The target was an archaeal DNA-directed RNA polymerase RBP11-like dimerisation domain-containing protein.

Target sequence: MIKMEKVVFEKNKIKLMFKPFDQGMLNAINKKIWEDKSVKKSGFQVTHPEVGEAIFTLETEKTDAKKVWNNAVAELKKQFKEISN

Starting antibody Fv, with heavy (HC) and light (LC) chains each numbered sequentially (residues without a chain label are the target's): VH: EVQLVESGAEVKKPGASVKVSCKASGYSLTYSFIHWVRQAPGQRLEWMGWIVANDGDTKYSQKFQDRVTITRDTSASTAYMELSSLRSEDTAIYYCARLDLDIFDLLALDFSLKNIYWGQGTLVTVSS VL: QSALTQPASVSGSPGQSITISCTGTSSDVGYYDLVSWFQQHPGKAPKLMLYDDSKRASGVSSRFSGSKSGNTASLTISGLQAEDEADYYCSSGRGSGTIVFGGGTKLTVL

The two are predicted to dock like this:
Amino acid sequence: MIKMEKVVFEKNKIKLMFKPFDQGMLNAINKKIWEDKSVKKSGFQVTHPEVGEAIFTLETEKTDAKKVWNNAVAELKKQFKEISN
Amino acid sequence: EVQLVESGAEVKKPGASVKVSCKASGYSLTYSFIHWVRQAPGQRLEWMGWIVANDGDTKYSQKFQDRVTITRDTSASTAYMELSSLRSEDTAIYYCARLDLDIFDLLALDFSLKNIYWGQGTLVTVSS
Amino acid sequence: QSALTQPASVSGSPGQSITISCTGTSSDVGYYDLVSWFQQHPGKAPKLMLYDDSKRASGVSSRFSGSKSGNTASLTISGLQAEDEADYYCSSGRGSGTIVFGGGTKLTVL
């Protein structure tokens, strides 16, 4: 099961720890995030490869980082529904 | 049409253990969290813990972690909550509640309870 | 885990509107988490009334509405009816599916 921890959770900055992480999933989310023009920084870095830990960082200008993240997730869900139909 | 049926009422003596079952019906292609929540007479709802039906991962409230064990039997679509070293203050109705989440719900930064379903409750009475 | 703060009781007359508050912190009620509301009649399991701060569960009357401002969520019941007399609980999540309940509010319809 995906386990996600909120390491930093502020209005314009979030850091999420994934343990284990899924590189394809994080790459897909990141691609959707960069479609939002308010994004300053977005990406993930493997921090402890021996245990499969990665930290995803998202920083935004003005727009809430939570909203940008949740919108990216929602757009991916919509795409998966269209493919599976 | 998710339905949860809990096991029948139980009467226990102090120091004993009780194991309440929660059988799910209905088909799900999602991740299911089975929560256990109790309510003593005239008191508020109190979260005890959950188990993920799909993989057996558990989380317990700090208050109950030393006395509660939550398990499941995937072949029977049943979760169990066992509370040990019973005391009179453990007299309560014990509810199971099923929360269905998909992979995208798990990725969201806030959790929706939109798909929560409750069992009917199991009265456990602890008396000498 | 701290309970969310609700008034112990509220009352109103048929036809009136009432509001039940639910106060927590920014990490459980405020900006970063979603609030749900449950109705519980005596001897019955809780029933989901509102989720995601303000969305009504299936089959719930439009007389029930929800809002959130700062660290306080509110449940408003308009056109109060006798069957609305029940206990009402707010809840929020912390972490992976953890549920934190408020202390509950007994609504009396006079």

Every structure and outcome here came from a model's prediction, and none from an experiment.

Step 1 combined HC D57->N, HC L107->R and LC Y31->W, and the variant was predicted to be far less able to bind the target. HC L107 had rested against I2, M25, I29 and V73. Arginine kept the backbone hydrogen bond to W69 but lost I29, and its charge probably suited this nonpolar patch poorly. HC N57 gave up a salt bridge to K3, while LC W31 traded K11 for contacts including F9 and E10. The starting design remained the reference.

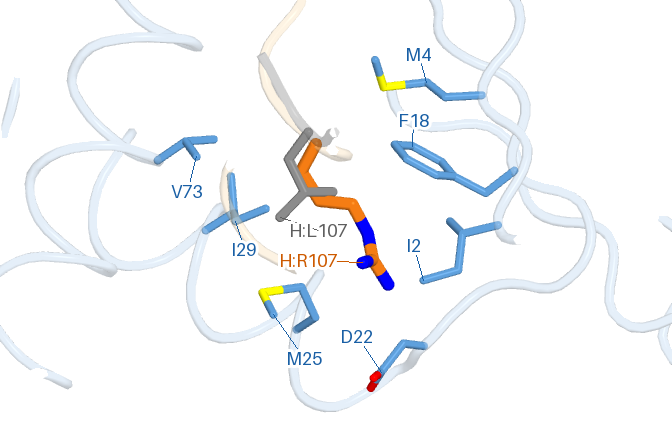
HC L107->R near I2, M25, I29 and V73, with the old side chain in gray, the new one in orange and target residues in blue. Here and below, any dashes link polar atoms that lie close in one sampled model; the description keeps to bonds found in a majority of the models.

In step 2, with HC D105->Y and HC L109->G made, the binder was expected to grip much more loosely than the reference. The variant could not be placed reliably on the target, so only the old contacts offered clues. HC D105 had formed a salt bridge with K77, and HC L109 had nestled among M4, F9, L16, K66 and W69. Glycine had no side chain to fill that space.

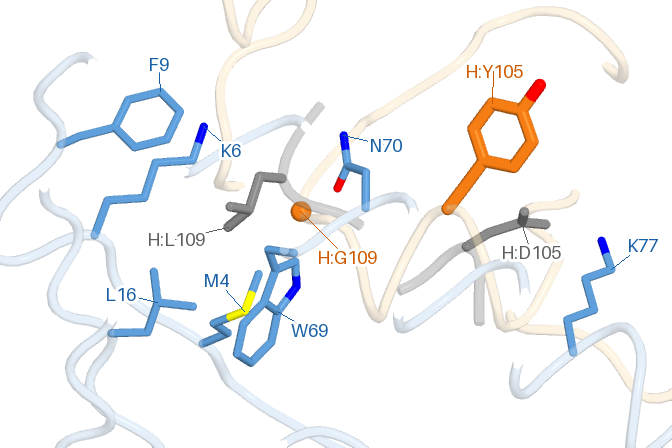
HC L109->G and HC D105->Y laid onto the reference pose, with F9, L16, W69 and K77.

Step 3, HC D105->S with HC L109->H, was expected to weaken binding severely. Again no trustworthy pose emerged. Serine removed the charge facing K77, and histidine offered a polar ring to a largely hydrophobic pocket, either of which might have contributed.

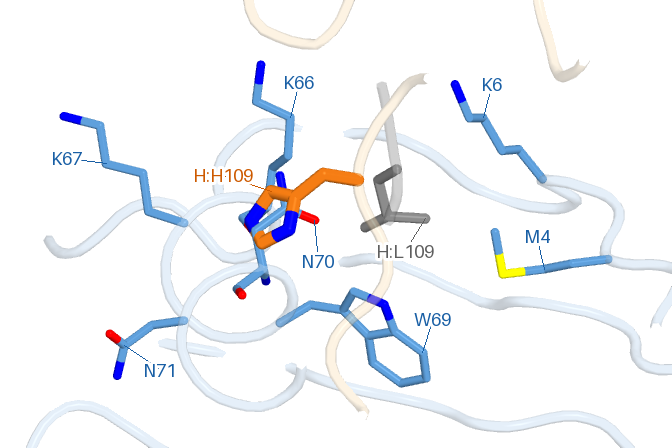
HC L109->H laid onto the reference pose, near M4, K66, W69 and N70.

In step 4, HC F104->E and HC L109->D seemed, by prediction, to leave affinity far lower. HC F104 had lain against V73, L76, K77 and F80. The new pose was uncertain, but both replacements put carboxylates where hydrophobic side chains had been, and such groups are costly to strip of water.

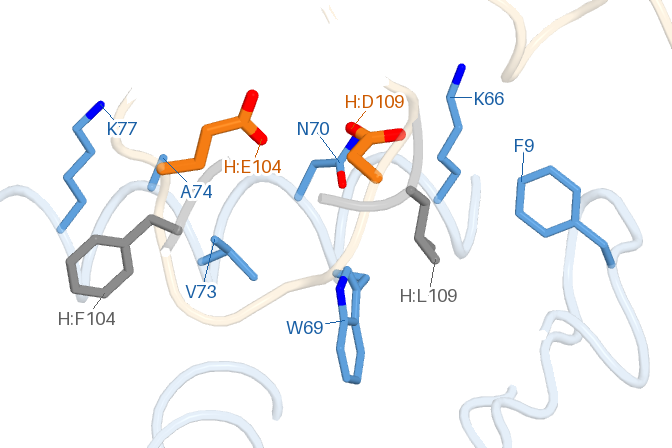
HC L109->D and HC F104->E laid onto the reference pose, with F9, W69, V73 and K77.

Step 5 paired HC D57->N with LC R94->A, computed to be an affinity-enhancing change. HC N57 lost the K3 salt bridge and only grazed M1, and LC position 94 had no stable contact as either residue. Elsewhere, HC L106 met M1 and LC S96 hydrogen-bonded to the M4 backbone, while HC D105 lost K77 and LC Y31 lost D64. The benefit may have been indirect and could not be assigned to either replacement. This variant became the reference.

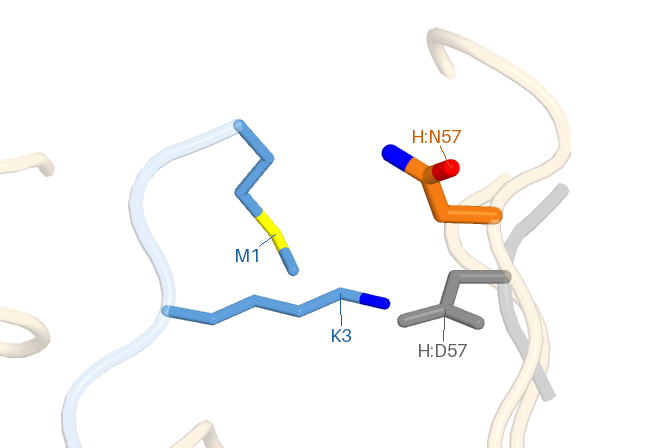
HC D57->N beside M1 and K3.

Under HC F33->M, HC D110->E and LC Y32->F in step 6, predicted affinity moved downward. HC D110 had made a salt bridge with K66 and a hydrogen bond to N70. Glutamate still touched K66 but made neither bond, suggesting that reach mattered as well as charge. LC D33 paired with K66 instead. HC M33 lost the phenylalanine's contact with M1, and LC F32 lost a faint one with K66.

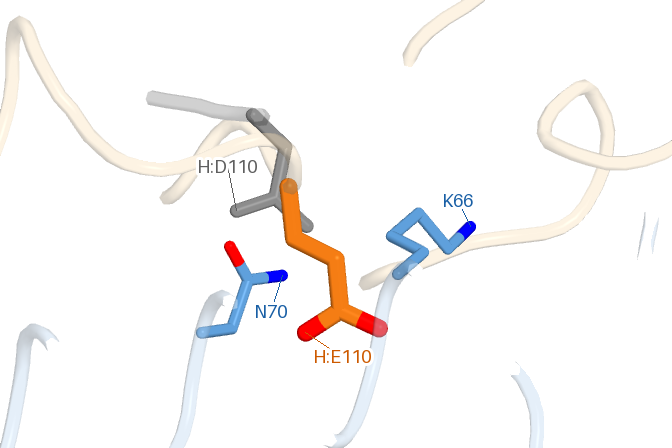
HC D110->E with K66 and N70.

The step 7 variant, carrying HC L106->V, HC L109->Y and LC D28->S, was modelled as much less able to bind. The tyrosine touched K6, F9 and K66 but missed M4, L16 and W69, as though it could not settle where leucine had. The shorter HC V106 let go of M1, and HC D110 lost its bond to N70. LC S28 merely brushed K66.

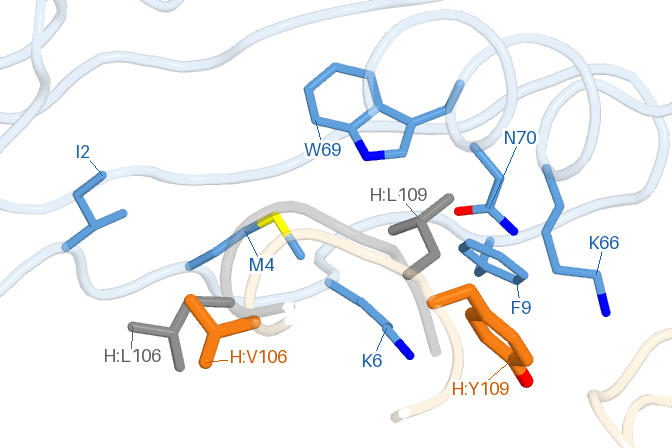
HC L109->Y and HC L106->V among M4, K6, F9 and K66.

Once HC F104->L, HC A108->Y and LC S27->W were made in step 8, the predicted grip was far looser than the reference's. HC L104 kept K77 and F80 and reached M25, but left V73 and L76. HC Y108 spread over N70, V73, A74 and K77, where alanine had made only glancing contacts, and LC W27 found F9. Meanwhile HC V52 and HC L106 lost M1, and LC S96 lost M4. The added bulk may have disturbed the existing fit.

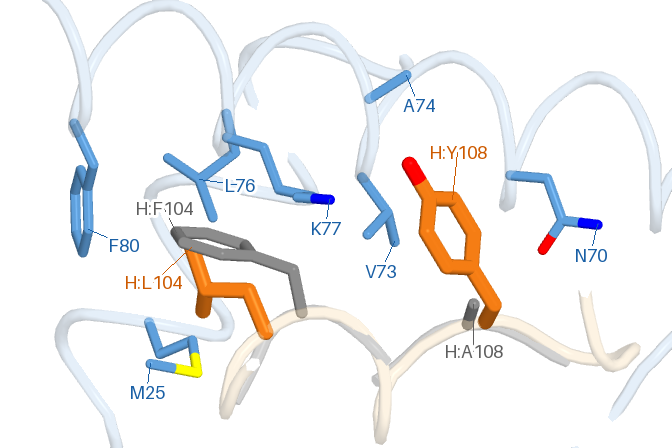
HC F104->L and HC A108->Y with V73, L76, K77 and F80.

In step 9, HC D102->S with HC L109->F was expected to weaken binding. Serine abandoned a salt bridge to K77. Phenylalanine retained M4, F9 and L16 and added K6, but lost K66, W69 and the backbone bond to N70. The pose shifted, and HC D110 lost its bonds to K66 and N70. Hydrophobic character alone was apparently no guarantee of fit at HC 109.

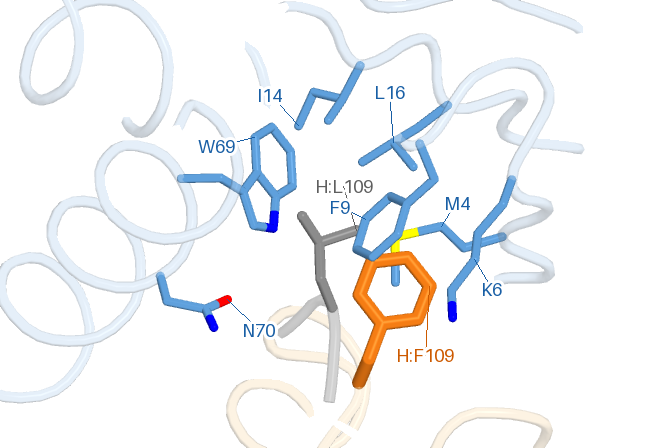
HC L109->F among M4, K6, F9 and L16.

Step 10 brought HC F104->L, HC D110->L and LC D33->Y, which appeared to leave computed affinity much lower. HC L110 could form neither the salt bridge to K66 nor a side-chain hydrogen bond to N70. HC L104 again exchanged V73 for M25, though it held L76 this time, and LC Y33 only skimmed F9. The salt bridge from HC D105 to K77 returned, as it had in step 8, without rescuing the design.

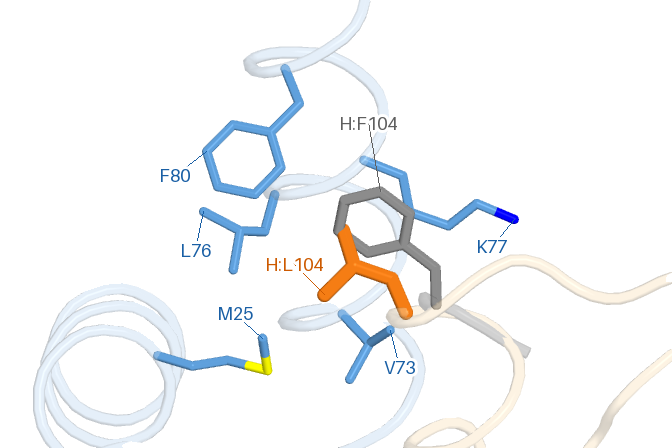
HC F104->L with M25, V73, L76, K77 and F80.

In step 11, HC L109->Y with LC D33->W was a predicted affinity-reducing change. The tyrosine reached M4, K6, F9 and L16 but lost K66 and W69, and the neighbouring HC D110 lost its salt bridge. LC W33 made no lasting contact. Every aromatic replacement modelled in contact at HC 109 had thus missed W69, hinting that the pocket preferred leucine's branched shape.

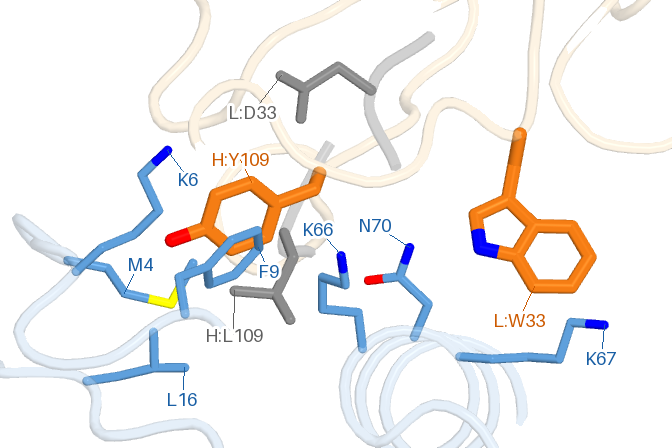
HC L109->Y and LC D33->W with K6, F9, L16 and K66.

Under HC L107->M and HC L109->Q in step 12, modelled affinity fell sharply. Methionine kept V73 and found F18 but left I2, M25 and I29, while glutamine lost M4 and W69. Both backbone hydrogen bonds survived, yet the pose moved and HC D110 lost its bond to N70. Those backbone bonds seemed insufficient without well-fitted side chains.

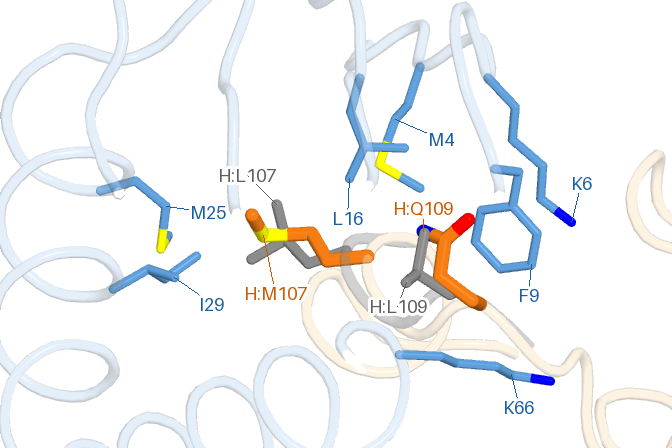
HC L109->Q and HC L107->M with F9, L16, M25 and I29.

The step 13 variant, HC D55->N with LC S96->Y, was predicted to be better able to bind. LC S96 had hydrogen-bonded to the M4 backbone. Tyrosine bonded to the I2 backbone instead and also lay against I2 and K3, combining a polar link with a broad ring surface. HC 55 only grazed M1 before and after, so the tyrosine was the likelier contributor, although it was not tested alone. HC L107 lost I29 and HC L109 lost M4 and L16, but this design became the reference.

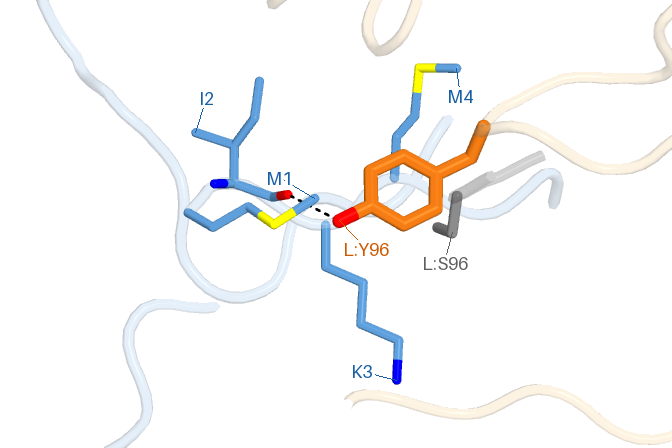
LC S96->Y beside I2, K3 and M4.

With HC N55->E and LC Y96->W in step 14, the binder was expected to hold the target more loosely than the reference. Tryptophan covered I2, K3 and M4 but made no hydrogen bond to the I2 backbone. HC E55 settled against M1 as HC L106 came away from it. The extra ring surface may not have repaid the lost bond.

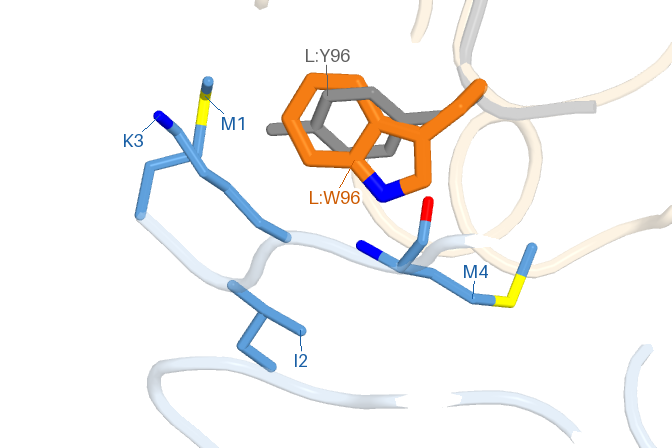
LC Y96->W beside I2, K3 and M4.

Step 15 combined HC F33->V, HC L109->M and HC D110->G, and was expected to weaken binding. Methionine filled the pocket well, adding M4, L16 and N70 to the contacts with F9, K66 and W69. Glycine, however, surrendered the bonds to K66 and N70, and HC V33, HC V52 and HC L106 all lost touch with M1. These losses could have masked an acceptable methionine.

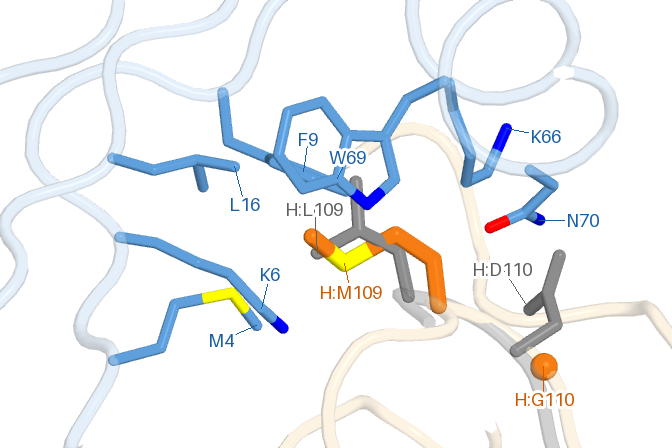
HC L109->M and HC D110->G with F9, K66, W69 and N70.

In step 16, LC G30->N and LC Y31->R appeared to leave predicted affinity lower. LC Y31 had leaned on K66 and bonded to it through the backbone, whereas arginine only brushed D64. LC N30 lost glycine's light contacts with D64 and K67. K66 switched its salt bridge from HC D110 to LC D33, and LC A94 lost a backbone bond to K6. A positive charge near these lysines may have been unsettling.

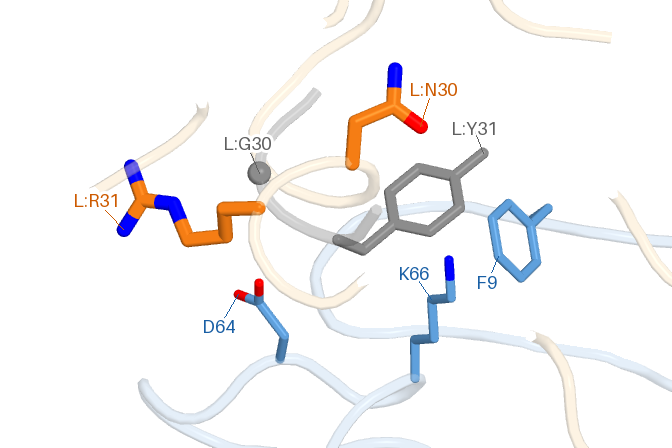
LC Y31->R and LC G30->N near F9, D64 and K66.

In step 17, HC L107->I, HC A108->V and HC L109->N made a strongly affinity-reducing change in the model. No dependable pose was found. The old segment had bonded through its backbone to W69 and N70. Two beta-branched residues might have strained that conformation, and asparagine put a polar group where leucine had met F9 and W69.

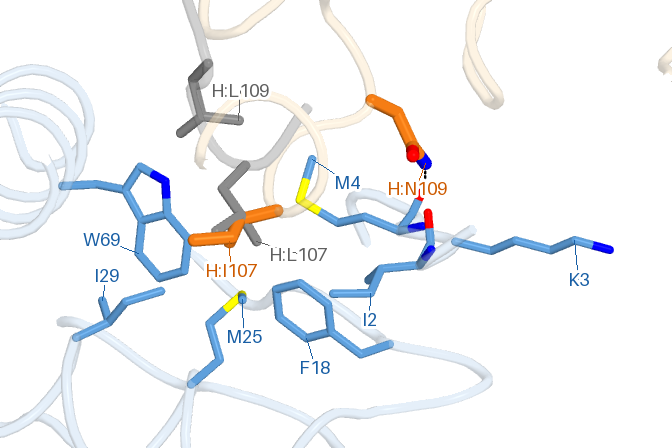
HC L107->I and HC L109->N laid onto the reference pose, with M4, M25, I29 and W69.

Under HC S32->Q, HC A53->P and HC N57->D in step 18, predicted affinity moved upward. HC 32 and HC 53 had no stable target contact before or after, and the restored HC D57 only brushed K3. Elsewhere HC F33 closed on M1, HC L109 regained L16, and HC D110 added a backbone bond to N70. Proline might have steadied its loop, but the contacts at the replaced positions did not explain the gain. This variant became the reference.

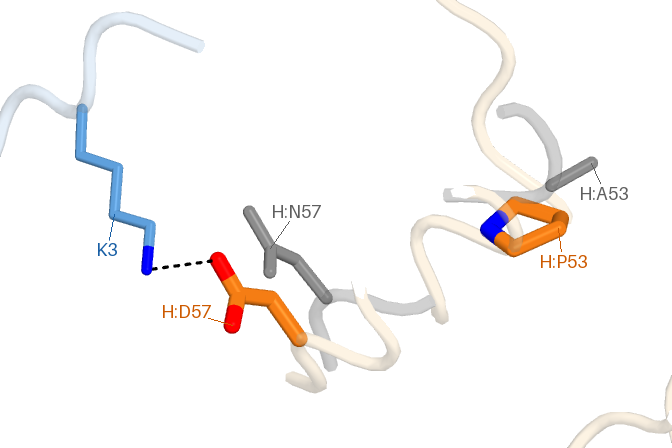
HC N57->D and HC A53->P, with K3.

The step 18 design was the best overall, predicted to bind far better than the start and with a confidently modelled interface. It carried HC S32->Q, HC A53->P, HC D55->N, LC R94->A and LC S96->Y, with HC 57 back at aspartate.

Final sequence: VH: EVQLVESGAEVKKPGASVKVSCKASGYSLTYQFIHWVRQAPGQRLEWMGWIVPNNGDTKYSQKFQDRVTITRDTSASTAYMELSSLRSEDTAIYYCARLDLDIFDLLALDFSLKNIYWGQGTLVTVSS VL: QSALTQPASVSGSPGQSITISCTGTSSDVGYYDLVSWFQQHPGKAPKLMLYDDSKRASGVSSRFSGSKSGNTASLTISGLQAEDEADYYCSSGAGYGTIVFGGGTKLTVL

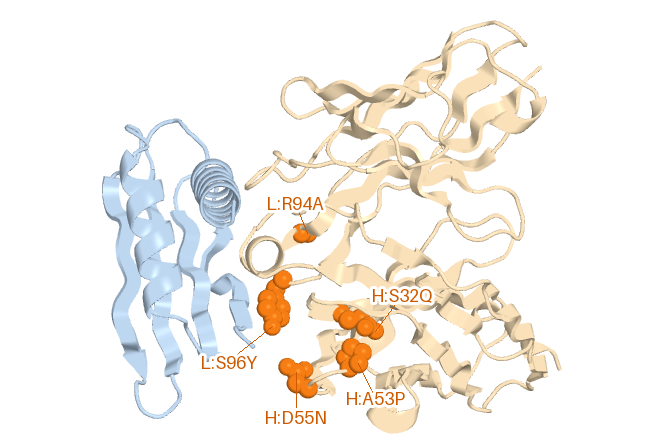
The final complex, with the target in pale blue, the binder in pale orange and the side chains that differ from the start as orange spheres.

The predictions favored a closely fitted hydrophobic core in the third HC loop: HC F104 against V73, L76, K77 and F80, HC L107 against F18, M25 and V73, and HC L109 against F9, L16, K66 and W69. Backbone bonds to W69 and N70 anchored this segment. Beside it, the favored designs kept short acidic side chains, with HC D110 serving K66 and N70, and HC D102 serving K77.

Around the core, the models favored nonpolar cover for M1 from HC Y31, HC F33, HC V52 and HC L106. They also favored LC Y96, whose side chain could both cover I2, K3 and M4 and bond to the I2 backbone, and LC Y31 beside K66 and K67.

Disfavored variants put charged or polar groups into the core, glycine or aromatic rings at HC 109, or a longer or uncharged residue at HC 110. Because replacements always came in groups, these were trends and not isolated effects. Every predicted gain left the third HC loop's sequence intact and changed residues around it.